# Helical minibinder variants against a DUF2383 protein

A tryptophan sits partway along a helix of the target, a DUF2383 domain-containing protein from Planctomycetaceae. It belongs to a mostly hydrophobic strip that runs from a tyrosine to a phenylalanine, with charged residues on a neighbouring helix.

Target sequence: MQMTTETKLNLNQETIEKLQDLIRINIDSAKGFREAAEQLDENILGEKLIQLANERDRQARELQEYVSVNNEDPVDEGSYAAAVHRSWVKARSLFTGNDTYAIMAEAERGEDHIKAAYEDALKEEPGTAMNDILLRQYEEVKSIHDNVRDIRDSLKS

Starting binder, 82 residues: SEAELRRAIRAAEAALRGFRALRRELQRHLAEIERILRTGEYGGYSRRQWEEARRQVRDALVYINKYIRELERILREYRAQL

This is the structural model for those sequences.
Amino acid sequence: MQMTTETKLNLNQETIEKLQDLIRINIDSAKGFREAAEQLDENILGEKLIQLANERDRQARELQEYVSVNNEDPVDEGSYAAAVHRSWVKARSLFTGNDTYAIMAEAERGEDHIKAAYEDALKEEPGTAMNDILLRQYEEVKSIHDNVRDIRDSLKS
Amino acid sequence: SEAELRRAIRAAEAALRGFRALRRELQRHLAEIERILRTGEYGGYSRRQWEEARRQVRDALVYINKYIRELERILREYRAQL
Repeated sequence: MQMTTETKLNLNQETIEKLQDLIRINIDSAKGFREAAEQLDENILGEKLIQLANERDRQARELQEYVSVNNEDPVDEGSYAAAVHRSWVKARSLFTGNDTYAIMAEAERGEDHIKAAYEDALKEEPGTAMNDILLRQYEEVKSIHDNVRDIRDSLKS
Repeated sequence: SEAELRRAIRAAEAALRGFRALRRELQRHLAEIERILRTGEYGGYSRRQWEEARRQVRDALVYINKYIRELERILREYRAQL
């Protein structure tokens, strides 16, 4: 039995595949925040959503660097499914209307998805070479998710 | 108002046309990916890369089909109100 210890410069294929999934989800989240900002007519919340999108891009870039140093081609685009969903949200707004609560509710649903993806990756990866980085990113993802949820809930009252 | 309902119907019809066109495009892409996986004519890509492309298109088609069904339901309801 080979007892090779995984390192950040010698990641196994299972870890690379998980990083690629997380990269794609971060790219999708950034696109979701930017589209939400475009739909808002409030400058302060829109600027906040752009800042959140930028943080998701940074998280994606960080993971892409580790994929690259492991001689794999990092994912650099979002998923087709997320693009279809964003098109649906935009199309639905044309016949149901589009208020700030609805926009933030969609953002929170997207943030549930990325939060769950990090939780799954961390459950499967105790002691992995990427654990410290994924934990740090997860805390940021959880913080942003909770912030988006709180903003959504404040619009409900 | 009837004017608002008619605008909503037109918007939903346009959205439905758009999603049906996208579905046709992705179905065409899926058929080509499946042909490549069946024949092994991968070109400069790995089998794993073609399998990932298939997964991406299949996932998108799940959502497209769901939203088309929802648009069809909404249109039936709106038209019944005229």

The binder lays two helices against target Y80, V84, W88 and F95, and its second helix also reaches target D21 and R24. All structures and outcomes here are computed, and none has been confirmed by experiment. Each step mutates the template, meaning the best design so far, and is compared with it.

## Step 1: H29E and E51R

Binder H29, on helix 1, and E51, on helix 2, have no lasting contact with the target. Predicted binding under H29E and E51R is improved, and both mutations enter the template. Neither new side chain settles against the target, so the contacts do not explain the gain.

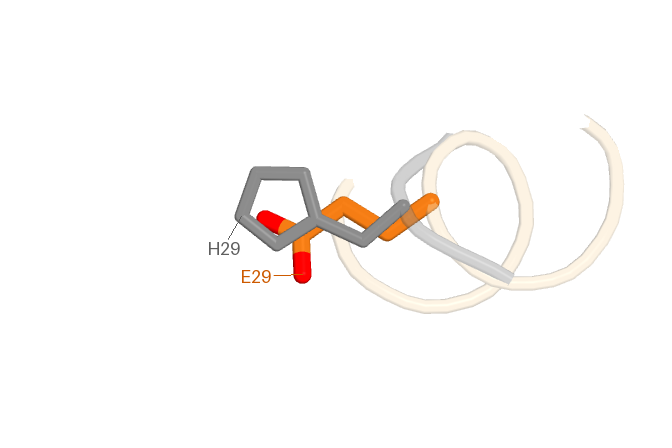
H29E, with the old side chain gray and the new one orange; target residues, blue in close-ups, are too distant to appear here. These views use one predicted model apiece and draw its polar contacts as dashes; the text follows the consensus of the predictions, so the two can differ.

## Step 2: F19S and Y63M

Binder F19 rests against target S87 and W88, and binder Y63 against target A81. With F19S and Y63M, the complex is predicted to form far less readily. The variant cannot be placed reliably. Serine probably leaves a gap beside the tryptophan, though the methionine may also contribute.

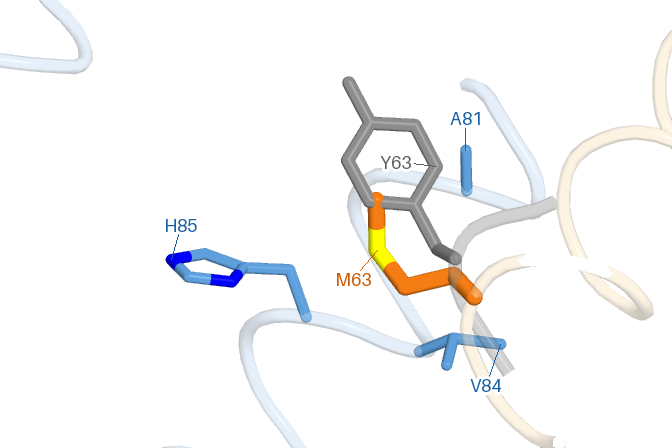
Y63M beside target A81, V84 and H85.

## Step 3: A8V and Y63R

Binder A8 touches target F95, while binder Y63 lies on target A81. The modelled grip of the A8V/Y63R variant loosens, and its position on the target is uncertain. Arginine may bring charge onto a surface too nonpolar to accommodate it, but the valine's share is unknown.

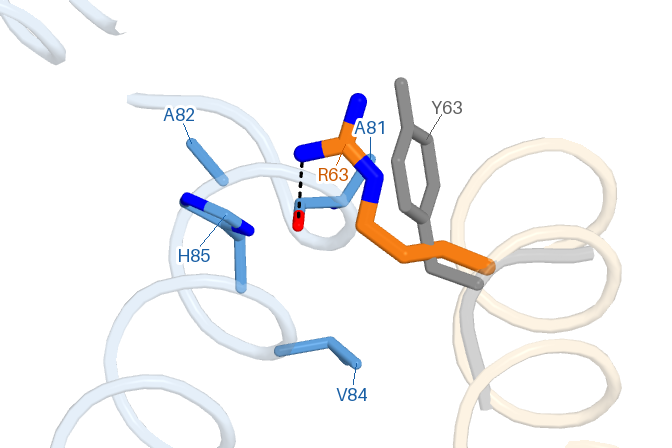
Y63R with target A81, A82, V84 and H85.

## Step 4: D59E and Y63R

Binder D59 only grazes target A81, the residue beneath binder Y63. D59E and Y63R bring predicted binding down relative to the template. No dependable arrangement emerges. A second loss with Y63R casts suspicion on the arginine, although it is never tested alone.

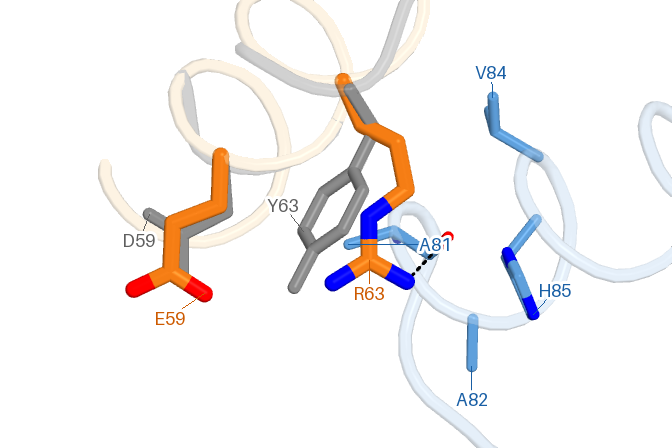
Y63R and D59E near target A81, A82, V84 and H85.

## Step 5: E52Q and Y67L

Binder E52 forms a salt bridge with target R24. Binder Y67 lies across target V84, H85 and W88 and hydrogen-bonds to the histidine. Computed binding under E52Q and Y67L is severely impaired, leaving the new contacts unresolved. Glutamine lacks the charge and leucine lacks both ring and hydroxyl, so either loss could matter.

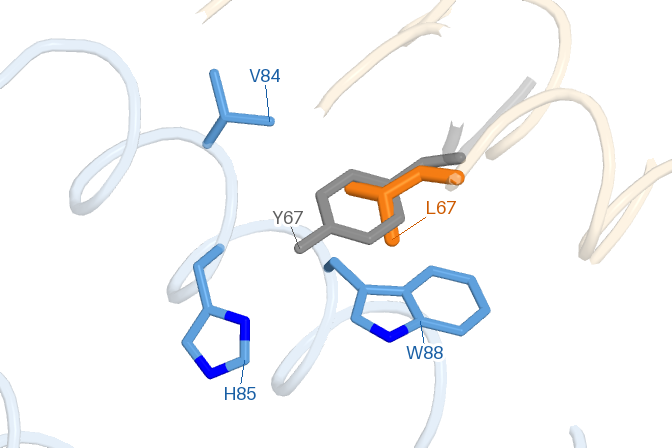
Y67L against target V84, H85 and W88.

## Step 6: R55V and I74N

Binder R55 pairs with target D21 while sitting near the like charge of target R24, and binder I74 leans on target F95. After R55V and I74N, the complex is expected to form much less readily. Its geometry is uncertain, but a polar asparagine is plausibly a poor substitute for isoleucine against a phenyl ring.

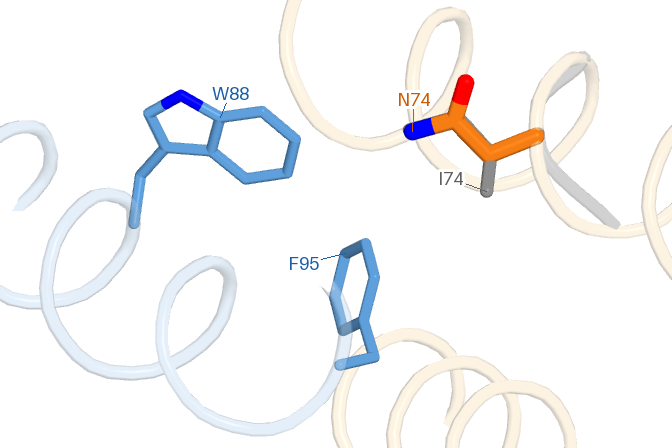
I74N laid onto the template's pose, with target W88 and F95.

## Step 7: A12Y and Q56I

Binder A12 meets target F95. Binder Q56 rests on target R24 and S79 and hydrogen-bonds to the backbone of target Y80. The predicted grip of the A12Y/Q56I variant loosens sharply, with no clear binding mode. The isoleucine side chain cannot make that hydrogen bond, and tyrosine may overfill the space that alanine occupies.

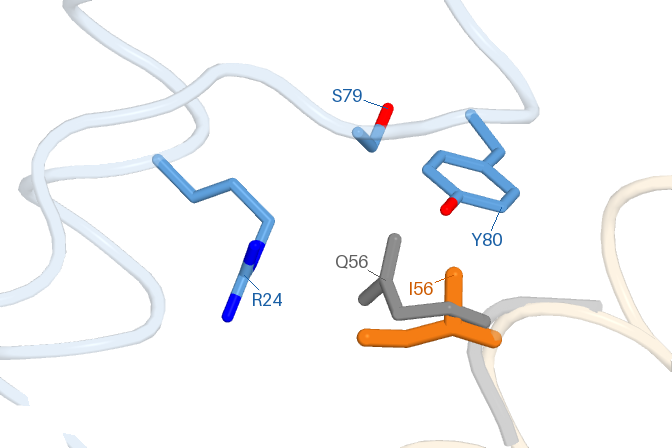
Q56I superimposed on the template's pose, near target R24, S79 and Y80.

## Step 8: A15I and Y78F

Binder A15 brushes target A91, and binder Y78 sits against target F95. With A15I and Y78F, modelled binding falls below that of the template. The new contacts cannot be read with confidence. A branched isoleucine could hold the helices apart, or the tyrosine's hydroxyl could be missed.

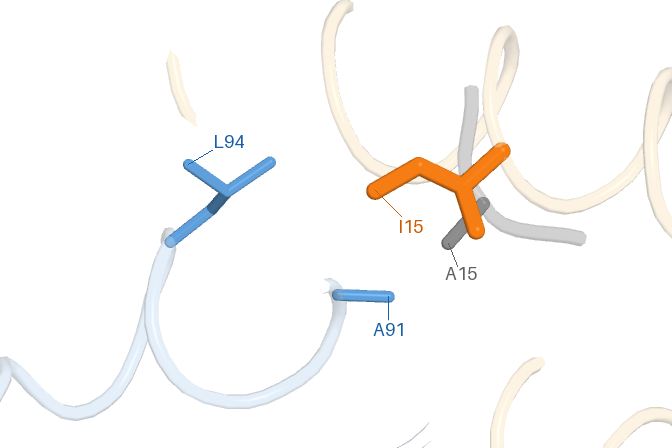
A15I facing target A91 and L94.

## Step 9: R48K and R55Y

Binder R48 and R55 form salt bridges with target E17 and D21 respectively, the latter close to target R24. Predicted binding under R48K and R55Y is roughly preserved, and the template stays as it is. Binder K48 keeps its bridge, while Y55 finds no stable partner. The bridge to target D21 thus seems dispensable, perhaps because removing the arginine also relieves repulsion from target R24.

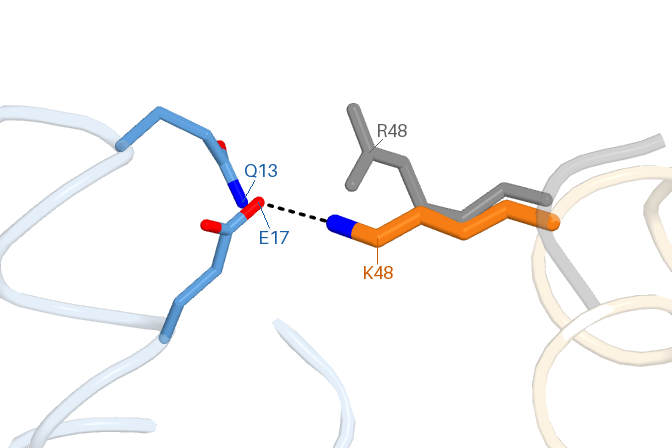
R48K with target Q13 and E17.

## Step 10: R48D and A60L

Binder R48 pairs with target E17, and binder A60 sits against target Y80. Upon R48D and A60L, the modelled complex forms far less readily and has no trustworthy orientation. Aspartate would turn an attraction into a repulsion, while leucine may crowd the target's tyrosine. The two effects cannot be separated here.

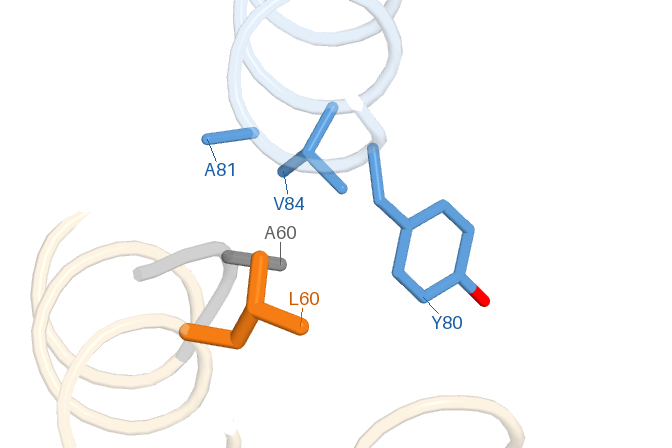
A60L beside target Y80, A81 and V84.

## Step 11: I64Q and E70Y

Binder I64 covers target V84, and binder E70 lies along target W88. The computed grip of the I64Q/E70Y variant loosens greatly, and its placement is unsettled. Burying a polar amide against valine is a likely cost, though a new ring beside the tryptophan might also fit poorly.

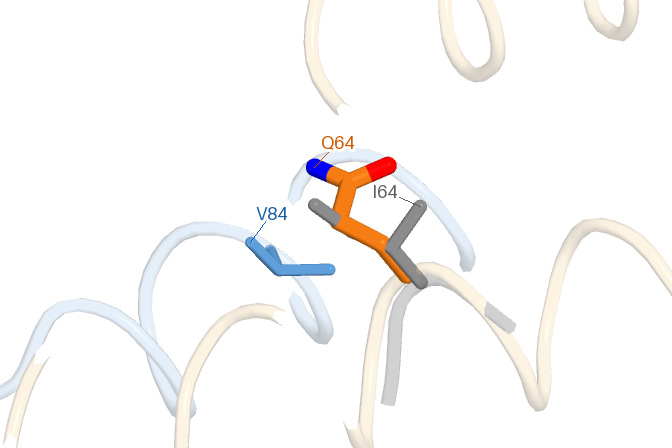
I64Q laid onto the template's pose, next to target V84.

## Step 12: L26A and Y63A

Binder L26 has no persistent target contact, and binder Y63 rests on target A81. L26A and Y63A raise predicted binding far above that of the template, and both are carried forward.

Binder A63 now nestles against target V84, and binder A26 lightly touches target Y80. The salt bridge from binder R48 to target E17 disappears, which suggests that it is not essential. Smaller side chains may let the binder seat more snugly, a reading consistent with the losses in variants carrying methionine or arginine at position 63. Neither alanine can be credited alone.

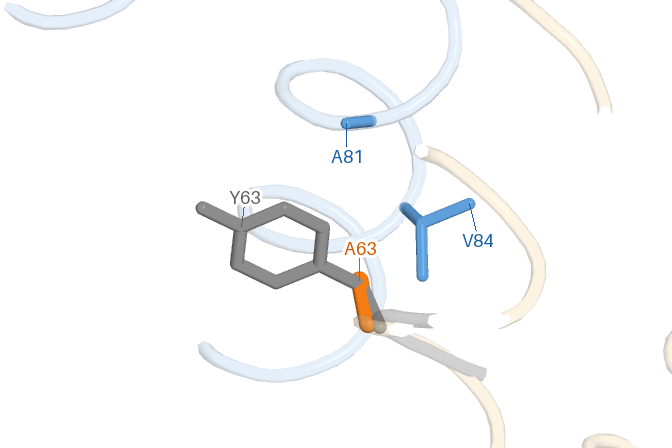
Y63A with target A81 and V84.

## Step 13: A26T and Y67D

Binder A26 skims target Y80, while binder Y67 spans target V84, H85 and W88 and hydrogen-bonds to H85. Expected binding under A26T and Y67D is heavily impaired. No reliable structure results, but aspartate would replace a broad aromatic contact with a short, charged group that is costly to bury.

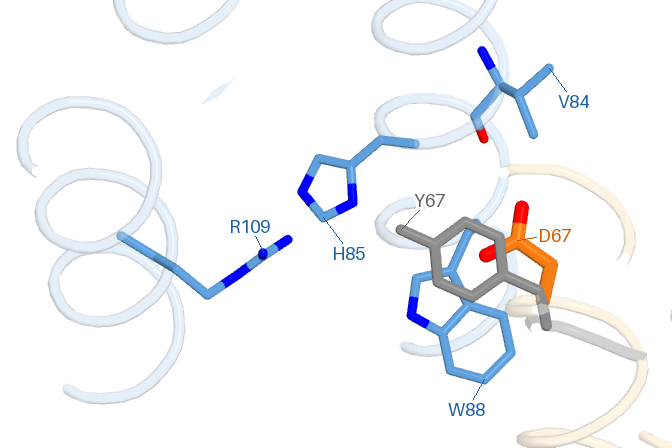
Y67D overlaid on the template's pose, with target V84, H85, W88 and R109.

## Step 14: F19V and Y78R

Binder F19 contacts target S87 and W88. Binder Y78 touches target F95 and, in this template, hydrogen-bonds to its backbone. With F19V and Y78R, the complex is predicted to form much less readily, and its contacts are uncertain. Both mutations remove a ring. Together with step 2, this suggests that binder position 19 needs a large nonpolar side chain.

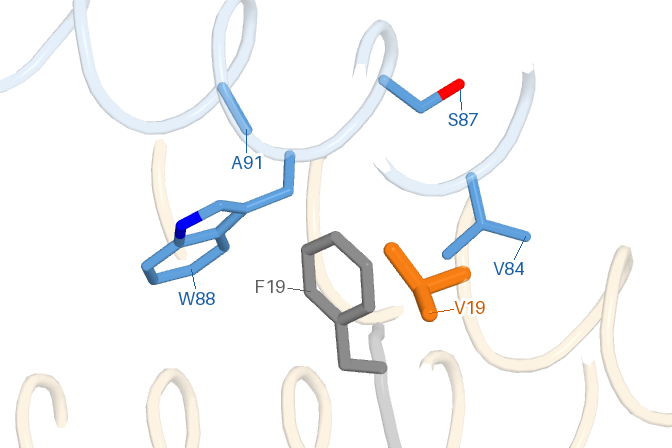
F19V among target V84, S87, W88 and A91.

## Step 15: E29D and Q56L

Binder E29 just reaches target Y80. Binder Q56 lies against target S79 and hydrogen-bonds to the backbone of target Y80. The modelled grip of the E29D/Q56L variant loosens drastically, without a well-defined fit. As in step 7, a hydrocarbon replaces the amide at position 56, so the lost hydrogen bond is a likely cause. The shorter reach of aspartate may add to it.

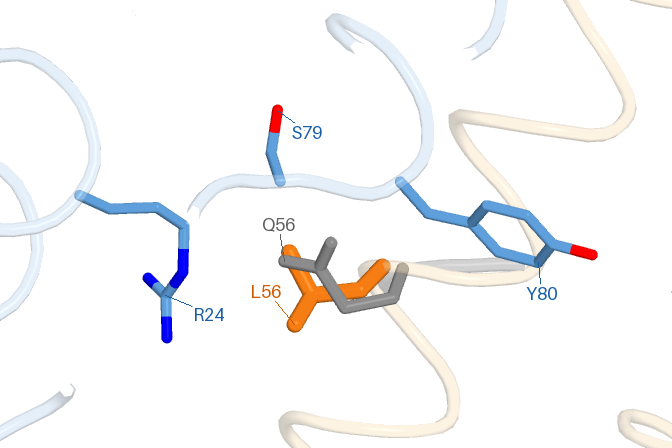
Q56L near target R24, S79 and Y80.

## Step 16: Y67D and L71F

Binder Y67 covers target V84, H85 and W88, and binder L71 touches both W88 and F95 on the target. Y67D and L71F leave computed binding far below that of the template. The binder's position is again in doubt. The aspartate shared with step 13 could account for the loss, so little can be inferred about phenylalanine at position 71.

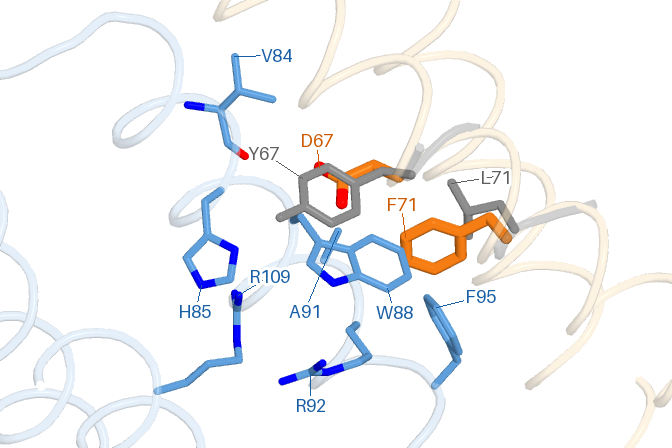
Y67D and L71F laid onto the template's pose, with target residues including V84, H85, W88 and F95.

## Step 17: A8K and E25K

Binder A8 touches target F95, while binder E25 has no regular partner on the target. Predicted binding under A8K and E25K is improved, and both lysines join the template.

Binder K8 still lies against target F95, presumably through the hydrocarbon part of its side chain, and binder K25 makes no sustained contact. The gain could come from the longer side chain at position 8 or from the more positive overall charge. The contacts do not settle which.

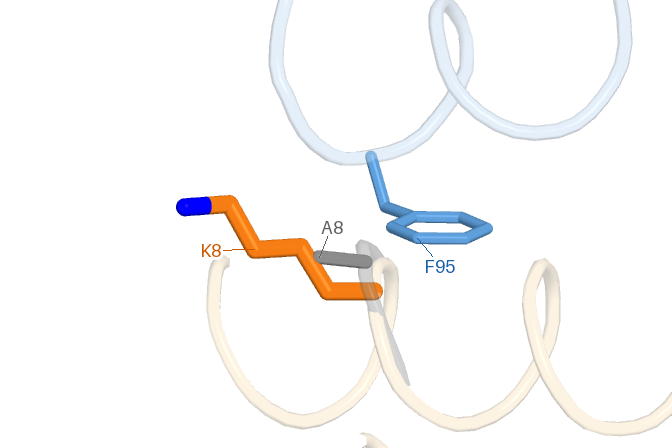
A8K beside target F95.

## Step 18: A11G and A26Y

Binder A11 rests on target F95, and binder A26 grazes target Y80. Upon A11G and A26Y, the complex is expected to form less readily. Binder Y26 now presses against target Y80, as does binder Q56, but G11 loses touch with the target. The missing methyl group and glycine's weak helix propensity may outweigh the added contacts, or the tyrosine may itself be too bulky.

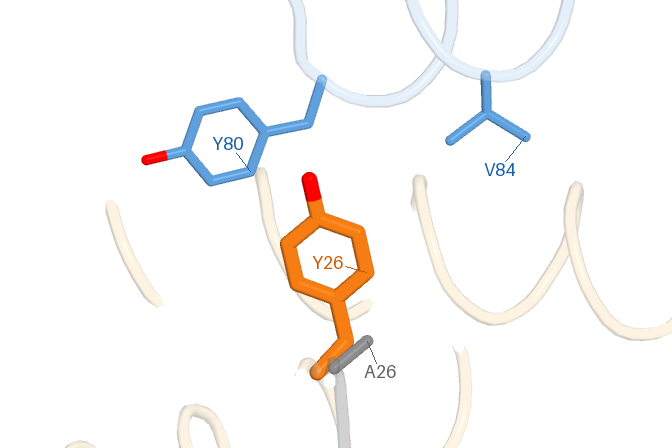
A26Y with target Y80 and V84.

## Step 19: A11Y and Y67W

Binder A11 meets target F95, and binder Y67 lies over target V84, H85 and W88, hydrogen-bonded to the histidine. The predicted grip of the A11Y/Y67W variant loosens severely, and no convincing placement remains. Tryptophan is aromatic but larger than tyrosine and lacks its hydroxyl, while tyrosine at position 11 may crowd target F95. Either could upset the fit.

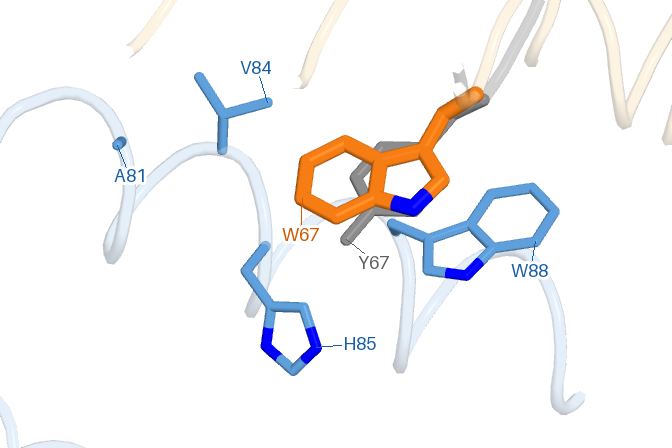
Y67W against target A81, V84, H85 and W88.

## The resulting design

The best design overall is the template from step 17, with predicted binding far better than that of the start. It carries H29E and E51R from step 1, L26A and Y63A from step 12, and A8K and E25K from step 17.

Final sequence: SEAELRRKIRAAEAALRGFRALRRKAQRELAEIERILRTGEYGGYSRRQWREARRQVRDALVAINKYIRELERILREYRAQL

Its interface is modelled with confidence. Binder E29 here hydrogen-bonds to target Y80, a contact not seen when the glutamate is introduced, and binder R48 forms a salt bridge with target E72.

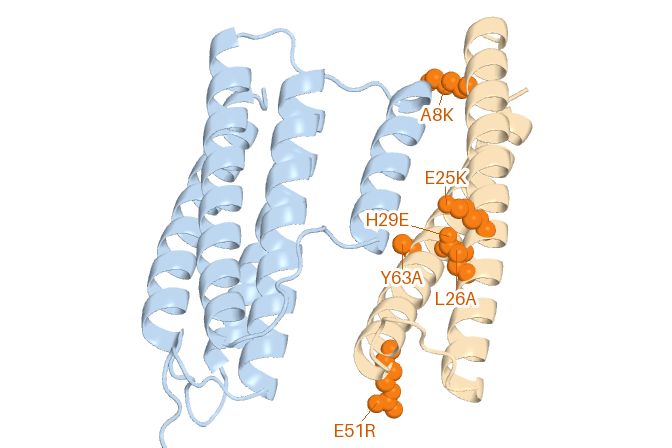
The whole final complex, with the target pale blue, the binder pale orange and the side chains that differ from the start as orange spheres.

## What this target wants from a binder

The predictions favor a close, mostly nonpolar fit along the target helix from Y80 to F95. Because mutations come in pairs, the preferences of single positions remain inferences.

At the centre, the favored binder has phenylalanine at 19 against target S87 and W88, and tyrosine at 67 across target V84, H85 and W88, with a hydrogen bond to the histidine. Aliphatic side chains at binder 64, 71 and 74 continue the cover from target V84 to F95, and binder Y78 completes it. Toward the other end, the predictions favor glutamine at binder 56, whose amide can hydrogen-bond to the backbone of target Y80.

Around these larger residues, small ones fare best, with alanine at binder 11, 12, 15, 26, 60 and 63. The rim accepts charge, including binder K8 and E29, and the salt bridges to target E17 and D21 can each be lost in variants whose predicted binding holds or rises.

The predictions disfavor variants that enlarge those alanines, replace the rings at binder 19 or 67, or make position 56 hydrophobic. They also count against polar side chains at binder 64 and 74, where the target presents a nonpolar surface.